# Substitutions in an antibody Fv against a bacterial sulfurtransferase

The target was a bacterial sulfurtransferase: MASIEVGGQTIELDEEGYLIDLGSWTREIGEALAKEEDVELTDEHWNIIDFLREYYEEYQIAPAVRVLTKAVKKRLGKDKGNSKYLYSLFPYGPGKQACKYAGLPKPTGCV

The starting Fv, numbered sequentially along each chain, was: VH: QVQLVQSGAEVKKPGASVKVSCKAFGYNFTTSEIHWVRQAPGQGLEWVGWINASSGETNYAQKFQGRVTMTRDTSISTAYMELSRLRSDDTAVYYCARALILLPRLSIWGQGTMVTVSS VL: DIQMTQSPSSVSASVGDRVTIACRASESVDDDLNWYQQRPGKAPQLLIYATNTLKSGVPSRFSGSGSGTDFTLTINSLQPEDFATYYCQQVESSRWTFGGGTKLEIK

Computed backbone of the complex, before any changes:
């Protein structure tokens, strides 16, 4: 069982670094999880993370990557509504990294 | 909890300006758009414009071009709308409302600020 | 700018009735159409987004349909709390616009 320290609290993680208690998530925890992978969360990252959290609240499942890219294309333009943009923010896998930092379960069907 | 809290009611004379504030709580202010919507007594909703809380980019309804200015202060998670050269038909409740950048819907509304323009 | 036209401007109905409110856009807004409910003296509340998706907590008697330029809000089996003003809103373009509103009154 892994953990990180955030704001003086020990936060429990699973073996892959995902938050165990999803209800305990905070923005500070999201930033700490990203920092463990050498990712500094910018406003562009937070656009994606906030989308994932709102989508999960409504549907109780993380969106497929194409749902995410469609939303990005529509709101931010087609130059960003693609995998290349998402990998520029989340180089080790946009679905995995974004869900991890968002405090959501590991995406189904992704490795 | 996520909420928007607006400044209090204002009474202004014609020709003056008013600046309404909208402070955000409980979410990442910089991933949102703050929209301003007004409603004159007995009338419908009228979109005034919006500001991107991150970039500061604005877009105003044609009717308000040249009279409205929207700004924000990211350090205190607050958006502002200033309306100048007020006239009596600017009397309305002014709402701020949030849309997340990738979620085009006004999911959170402020309580409204009554602006009364009278001599 | 995209003009949004609602009809009727008002409707009188009884508890238990089914009501349909129309909203027409001057050009296609794809499925980027939201509905809001406003009670007198209160801020508007999001009811439906993306044409037909109910916001969490909205009763299933509300439904939305349409695409492109023609949209409807339907309320099945009206309840006393449903008597309010309803607004459609397009969010396809960079300048968002509301319809003129439909006031739903008890008969």

All structures and binding outcomes here were predicted by computation, and none was measured in an assay.

## Step 1: VH N28->R/T30->R

Both substitutions lay in CDR-H1. VH N28 had rested against target R27 and hydrogen-bonded to it, while VH T30 had hydrogen-bonded to target D43. Computed binding went up, and this variant became the template.

Each arginine formed a salt bridge with target D43. VH R28 also lay against target W46 and R27, despite sharing the latter's charge. Elsewhere, VH R105 gained a salt bridge to target E54. Charge pairing probably outweighed the repulsion, although neither arginine could be credited separately.

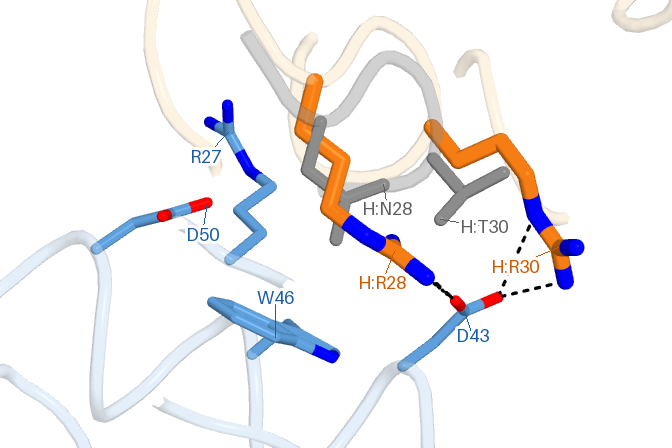
VH N28->R/T30->R near target R27, D43, W46 and D50, with old side chains gray, new ones orange and target residues blue. Throughout, dashed lines are the polar contacts of just the one model drawn; only those that persist from model to model count as bonds in the text.

## Step 2: VH L103->F/VL Y49->I

VH L103, in CDR-H3, had packed against target F51 and E54, and the framework residue VL Y49 against target E58. The variant was a far better predicted binder and replaced the template.

VH F103 kept the leucine's partners and also reached target Y55, while VL I49 stayed against target E58. VH R98 gained a salt bridge to target E54, and VL T53 lost a hydrogen bond to target Y59. The phenyl ring plausibly suited this aromatic patch, but the VL substitution may also have contributed.

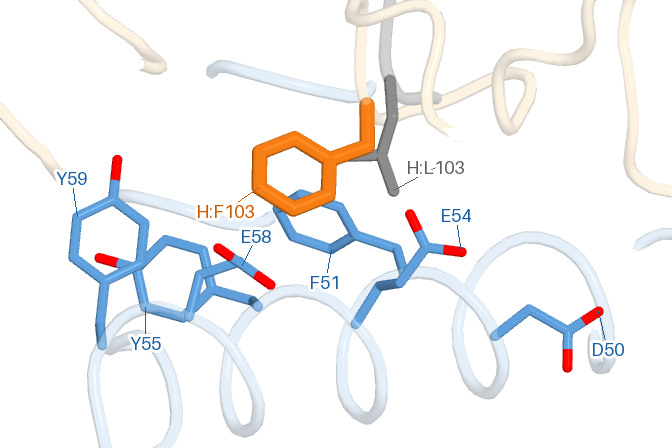
VH L103->F among target residues including F51, E54 and Y55.

## Step 3: VH T31->S/L102->G

In CDR-H1, VH T31 had touched target W46, N47 and D50, hydrogen-bonding to the last. In CDR-H3, VH L102 had nestled among target N47, I48, F51, V72, R75 and L76. Computed binding fell sharply, and the template was kept.

The Fv could not be placed reliably on the target. Glycine would leave a largely hydrophobic pocket empty and loosen the loop, a likely explanation, though this step alone could not separate the substitutions.

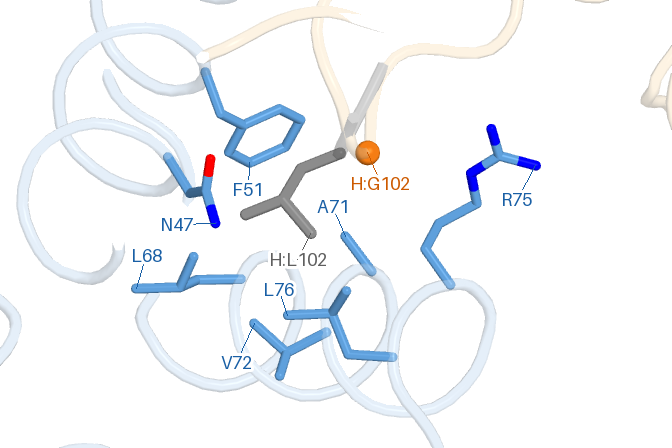
VH L102->G laid onto the template's pose, with target residues including F51, V72, R75 and L76.

## Step 4: VL T53->V

VL T53, in CDR-L2, had leaned on target Y59. Computed binding was essentially unchanged, so the template retained threonine.

Valine, similar in shape but lacking the hydroxyl, made the same contact, suggesting that the hydroxyl added little here.

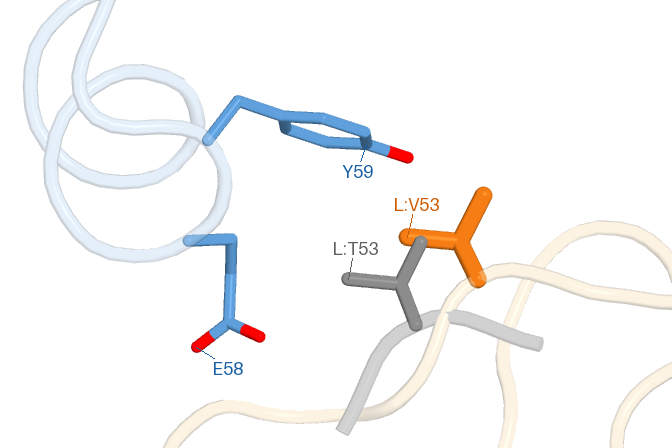
VL T53->V beside target E58 and Y59.

## Step 5: VH T31->S

This substitution removed a methyl group from VH T31, which had contacted target W46, N47 and D50. The result was a better predicted binder, carried forward as the template.

Serine kept the packing and hydrogen bond with target D50 but no longer touched target W46 or N47. The methyl may have crowded the site, though the contacts did not clearly explain the gain. Since serine helped alone, the loss in step 3 most likely came from VH L102->G.

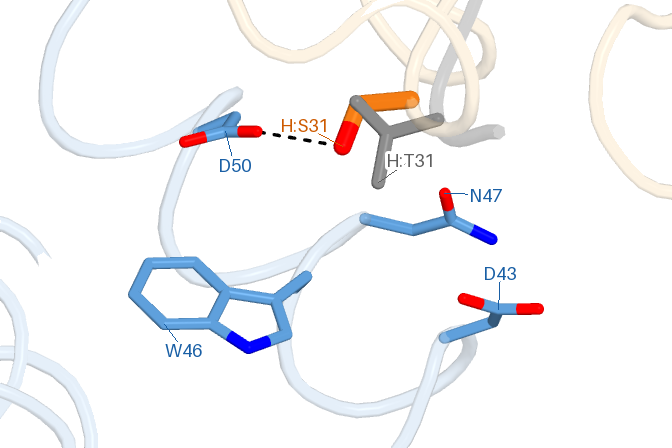
VH T31->S with target D43, W46, N47 and D50.

## Step 6: VL L54->I/K55->F

Within CDR-L2, VL L54 had only grazed target E58, whereas VL K55 had formed a salt bridge with it. Computed binding went down steeply, and neither substitution was kept.

VL I54 remained peripheral. VL F55 lay against target E58 without any charge to offer, and VL S56 lost its backbone hydrogen bond to that residue. Depriving the glutamate of polar partners was the probable cost, although the isoleucine could also have disturbed the loop.

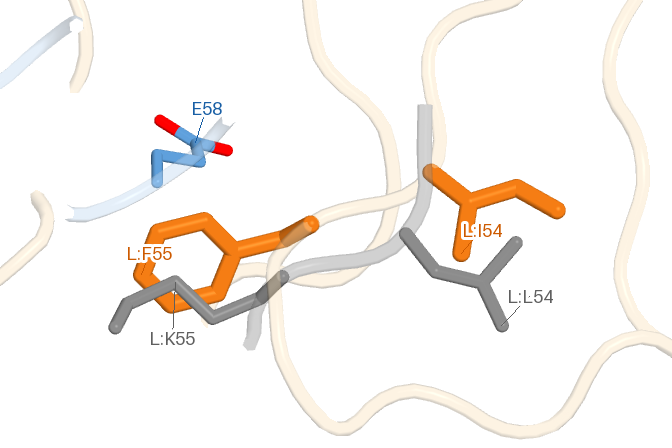
VL L54->I/K55->F next to target E58.

## Step 7: VH R28->N/F103->L

Both positions returned to their starting residues. VH R28 had paired with target D43 and touched target R27 and W46, while VH F103 had contacted target F51, E54 and Y55. This was a much poorer predicted binder, and the template stood.

VH N28 touched only target R27, and VH L103 fell short of target Y55. The missing salt bridge, the reduced aromatic packing or both could have been responsible.

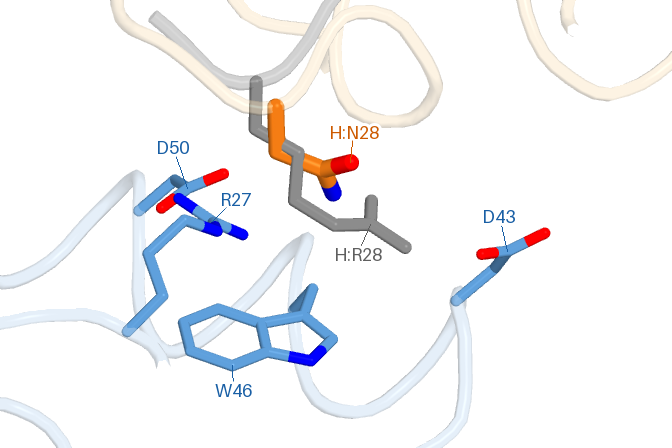
VH R28->N with target R27, D43, W46 and D50.

## Step 8: VH L100->F

VH L100, in CDR-H3, had sat against target D50 and E54. With phenylalanine, computed binding dropped a long way, so leucine stayed.

The ring touched the same residues, leaving the loss unexplained by the contacts. One possibility was that a bulky, rigid ring fitted badly between carboxylates, surroundings quite unlike the aromatic neighbors of VH F103.

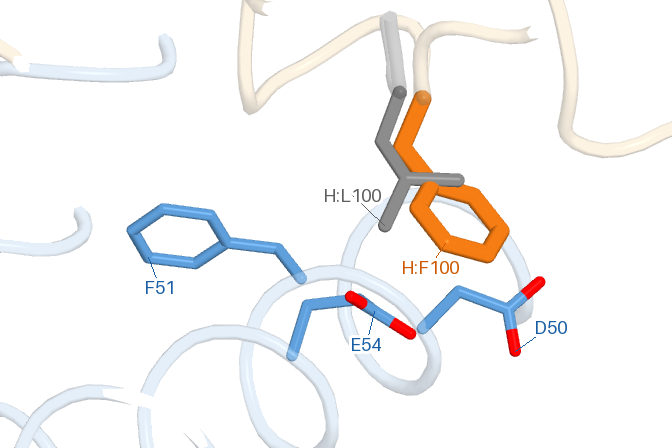
VH L100->F beside target D50, F51 and E54.

## Step 9: VH R30->H/S107->Y

VH R30 had made a salt bridge with target D43, and VH S107, in CDR-H3, had scarcely reached target E54. Computed binding went down, and the pair was set aside.

VH H30 merely brushed target D43, and VH Y107 remained marginal at target E54. VH S31 gained a hydrogen bond to the backbone of target W46. Histidine is shorter than arginine and mostly neutral, so the lost salt bridge seemed the likelier cause.

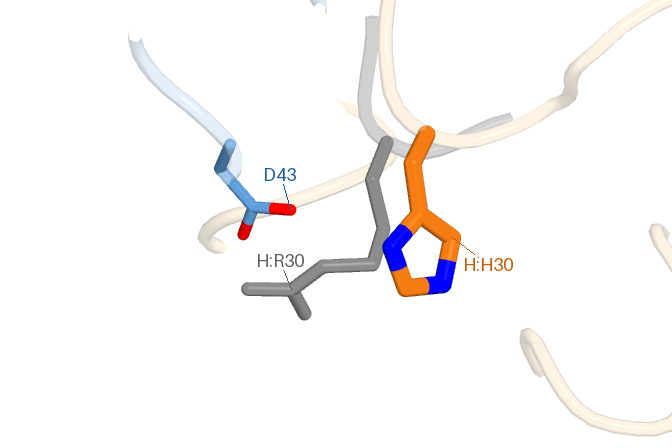
VH R30->H near target D43.

## Step 10: VH R30->Q/R98->N

Neutral amides replaced VH R30, which had paired with target D43, and VH R98 in CDR-H3, which had paired with target E54. The variant was a far poorer predicted binder and was not adopted.

VH Q30 only skimmed target D43 and N47, and VH N98 had no lasting contact. In addition, VH F103 traded target Y55 for E58, and VH R105 lost its salt bridge to target E58. Removing positive charge opposite this acidic surface apparently unsettled neighboring contacts too.

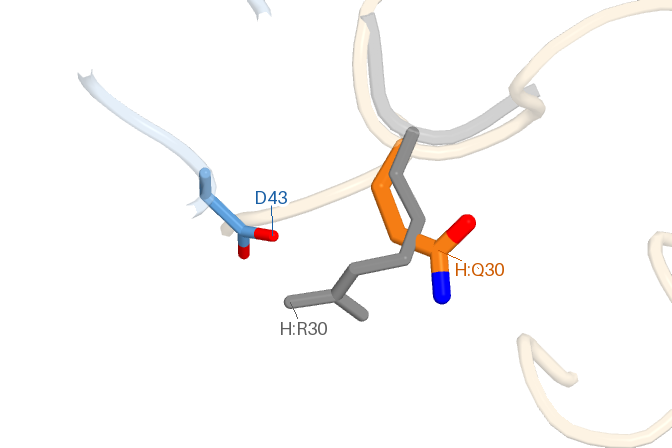
VH R30->Q shown with target D43.

## Step 11: VH R105->H

From CDR-H3, VH R105 had lain along target E54 and formed salt bridges with both target E54 and E58. A large fall in computed binding followed, and arginine was retained.

Histidine found no stable partner. The salt bridge from VH R98 to target E54 also vanished, as did the contact between VH L100 and target D50. This single substitution suggested that the arginine's reach and charge helped hold the surrounding loop against the target.

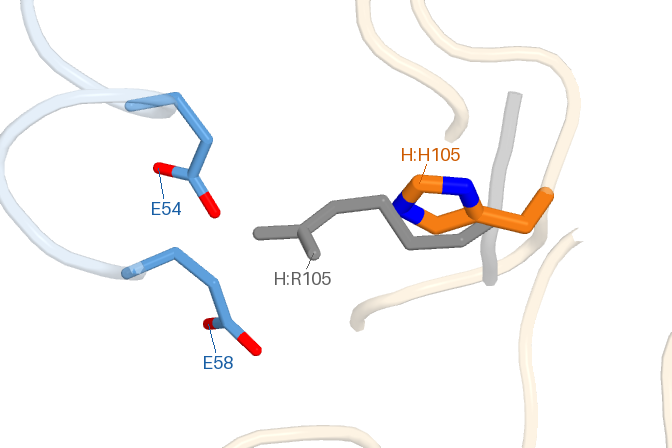
VH R105->H opposite target E54 and E58.

## Step 12: VH S54->D

VH S54, in CDR-H2, had hydrogen-bonded to target D43. Aspartate gave a much poorer predicted binder, leaving the template unchanged.

The hydrogen bond disappeared, and the new carboxylate sat close to that of target D43. Exchanging a hydrogen-bond donor for a repelling charge probably accounted for the loss.

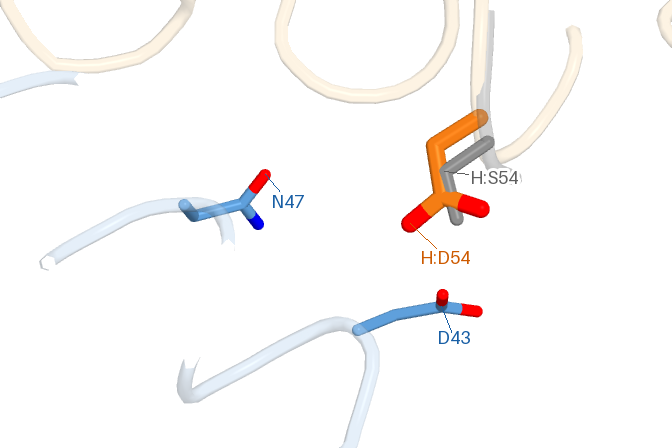
VH S54->D near target D43 and N47.

## Step 13: VH S54->R

The same serine, hydrogen-bonded to target D43 in the template, was next replaced by a positive residue. Computed binding declined, and serine stayed.

VH R54 touched target D43 but formed neither a salt bridge nor a hydrogen bond. Opposite charge was apparently not enough without suitable geometry. Both substitutions here pointed to a preference for a small, well-placed hydroxyl.

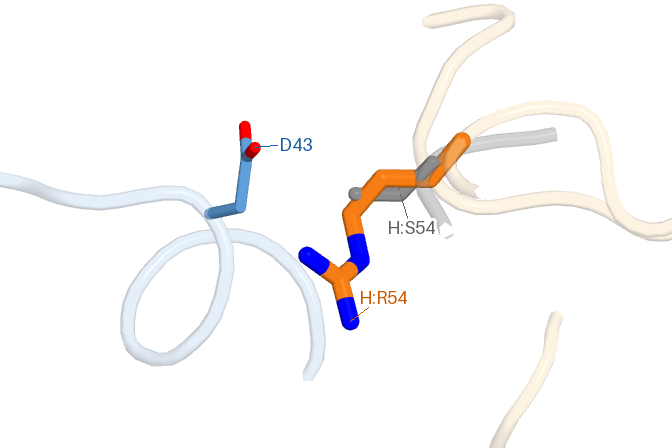
VH S54->R beside target D43.

## Step 14: VL E92->D

VL E92, in CDR-L3, had formed a salt bridge with target K74. Computed binding held about level, and the template kept glutamate.

The shorter aspartate preserved the salt bridge, perhaps because the flexible lysine could accommodate either length.

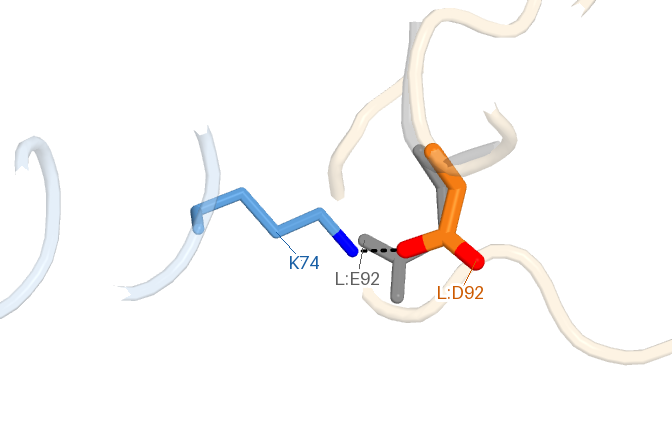
VL E92->D with target K74.

## Step 15: VH L100->F/F103->L

These substitutions swapped residues within CDR-H3. VH L100 had touched target D50 and E54, and VH F103 had touched target F51, E54 and Y55. The swap sent computed binding far down and was discarded.

VH F100 kept the leucine's partners, but VH L103 lost target Y55, and VH R98 lost its salt bridge to target E54. Since the loop's composition was unchanged, the position of the ring appeared to matter, consistent with steps 7 and 8.

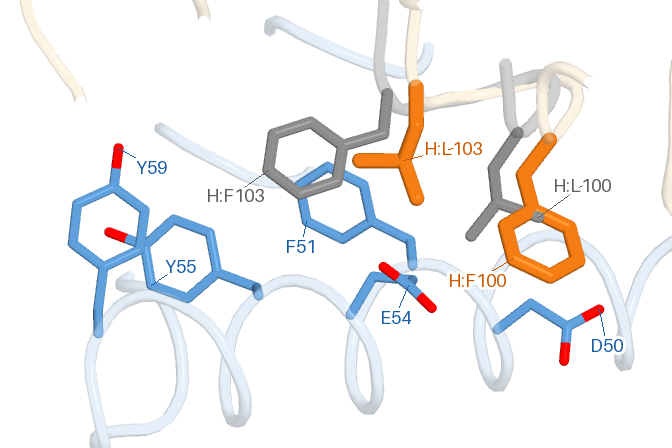
VH L100->F/F103->L with target D50, F51, E54, Y55 and Y59.

## Step 16: VH R28->N/VL I49->Y

Starting residues were restored at VH R28, which had engaged target R27, D43 and W46, and at VL I49, which had rested on target E58. The variant was a far poorer predicted binder, so the template remained.

No dependable model of the complex emerged, so new contacts could not be read. VH R28->N was shared with step 7, hinting that the arginine mattered, but it was never tested alone.

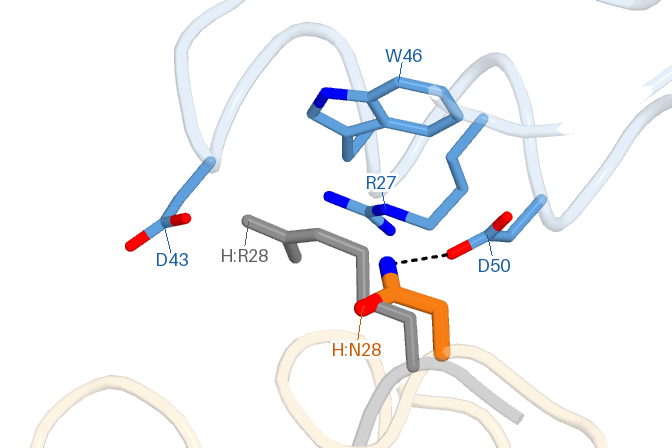
VH R28->N shown with target R27, D43, W46 and D50.

## Step 17: VH S31->R/E33->D

In CDR-H1, VH S31 had hydrogen-bonded to target D50, and VH E33 had formed a salt bridge with target R75. Computed binding went down greatly, and neither substitution was carried forward.

VH R31 formed salt bridges with target D43 and D50 and touched target W46, while VH D33 still paired with target R75. However, VH R28 lost its hold on target D43 and W46, and VH S54 lost its hydrogen bond to target D43. The long arginine may have displaced established partners, although an effect of the shorter acid could not be excluded.

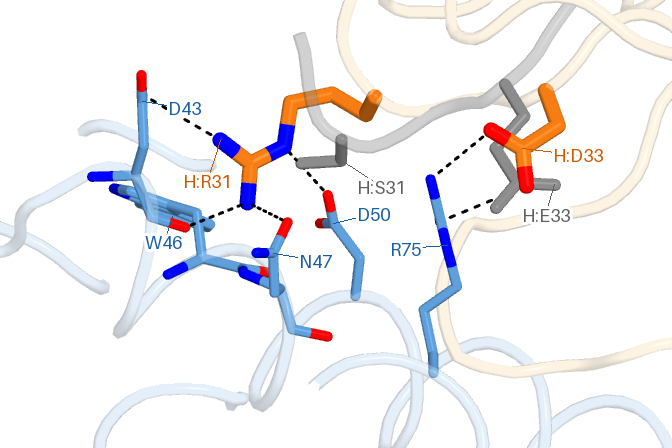
VH S31->R/E33->D with target D43, W46, N47, D50 and R75.

## The final design and what the target favored

The best design was the template from step 5, carrying VH N28->R/T30->R/T31->S/L103->F and VL Y49->I. It was a far better predicted binder than the starting Fv, with a confidently modelled interface.

Its sequence was: VH: QVQLVQSGAEVKKPGASVKVSCKAFGYRFRSSEIHWVRQAPGQGLEWVGWINASSGETNYAQKFQGRVTMTRDTSISTAYMELSRLRSDDTAVYYCARALILFPRLSIWGQGTMVTVSS VL: DIQMTQSPSSVSASVGDRVTIACRASESVDDDLNWYQQRPGKAPQLLIIATNTLKSGVPSRFSGSGSGTDFTLTINSLQPEDFATYYCQQVESSRWTFGGGTKLEIK

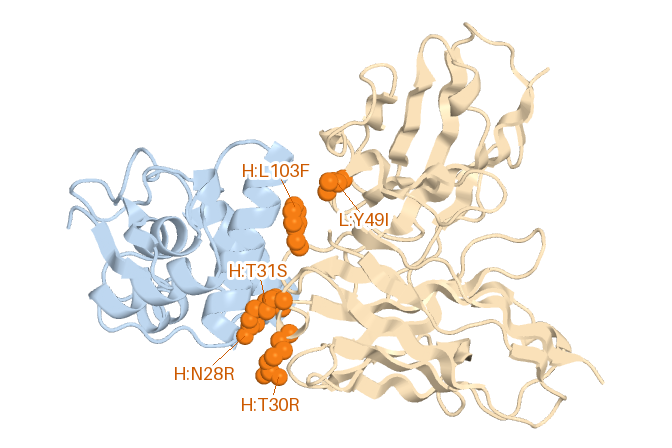
The whole final complex, with the target pale blue, the binder pale orange and side chains differing from the start as orange spheres.

The predictions favored a hydrophobic center on the target's helices: leucine at VH 102 in the pocket lined by target I48, F51, V72 and L76, and probably an aromatic ring at VH 103 against target F51 and Y55.

Around that center, they favored long positive side chains facing the target's acids: VH R28 and R30 at D43, VH R98 and R105 at E54, and VH R105 and VL K55 at E58. Of these, only VH R105 was tested alone. Target R75 and K74 were met by acids, namely VH E33, VL D32 and either glutamate or aspartate at VL 92. Small hydrogen-bonding serines were preferred at VH 31 and 54.

The predictions argued against emptying the pocket, neutralizing the positive side chains, putting phenylalanine at VH 100 or bringing an acid close to target D43. They also discouraged adding arginine where a serine already fitted, even beside a negative charge.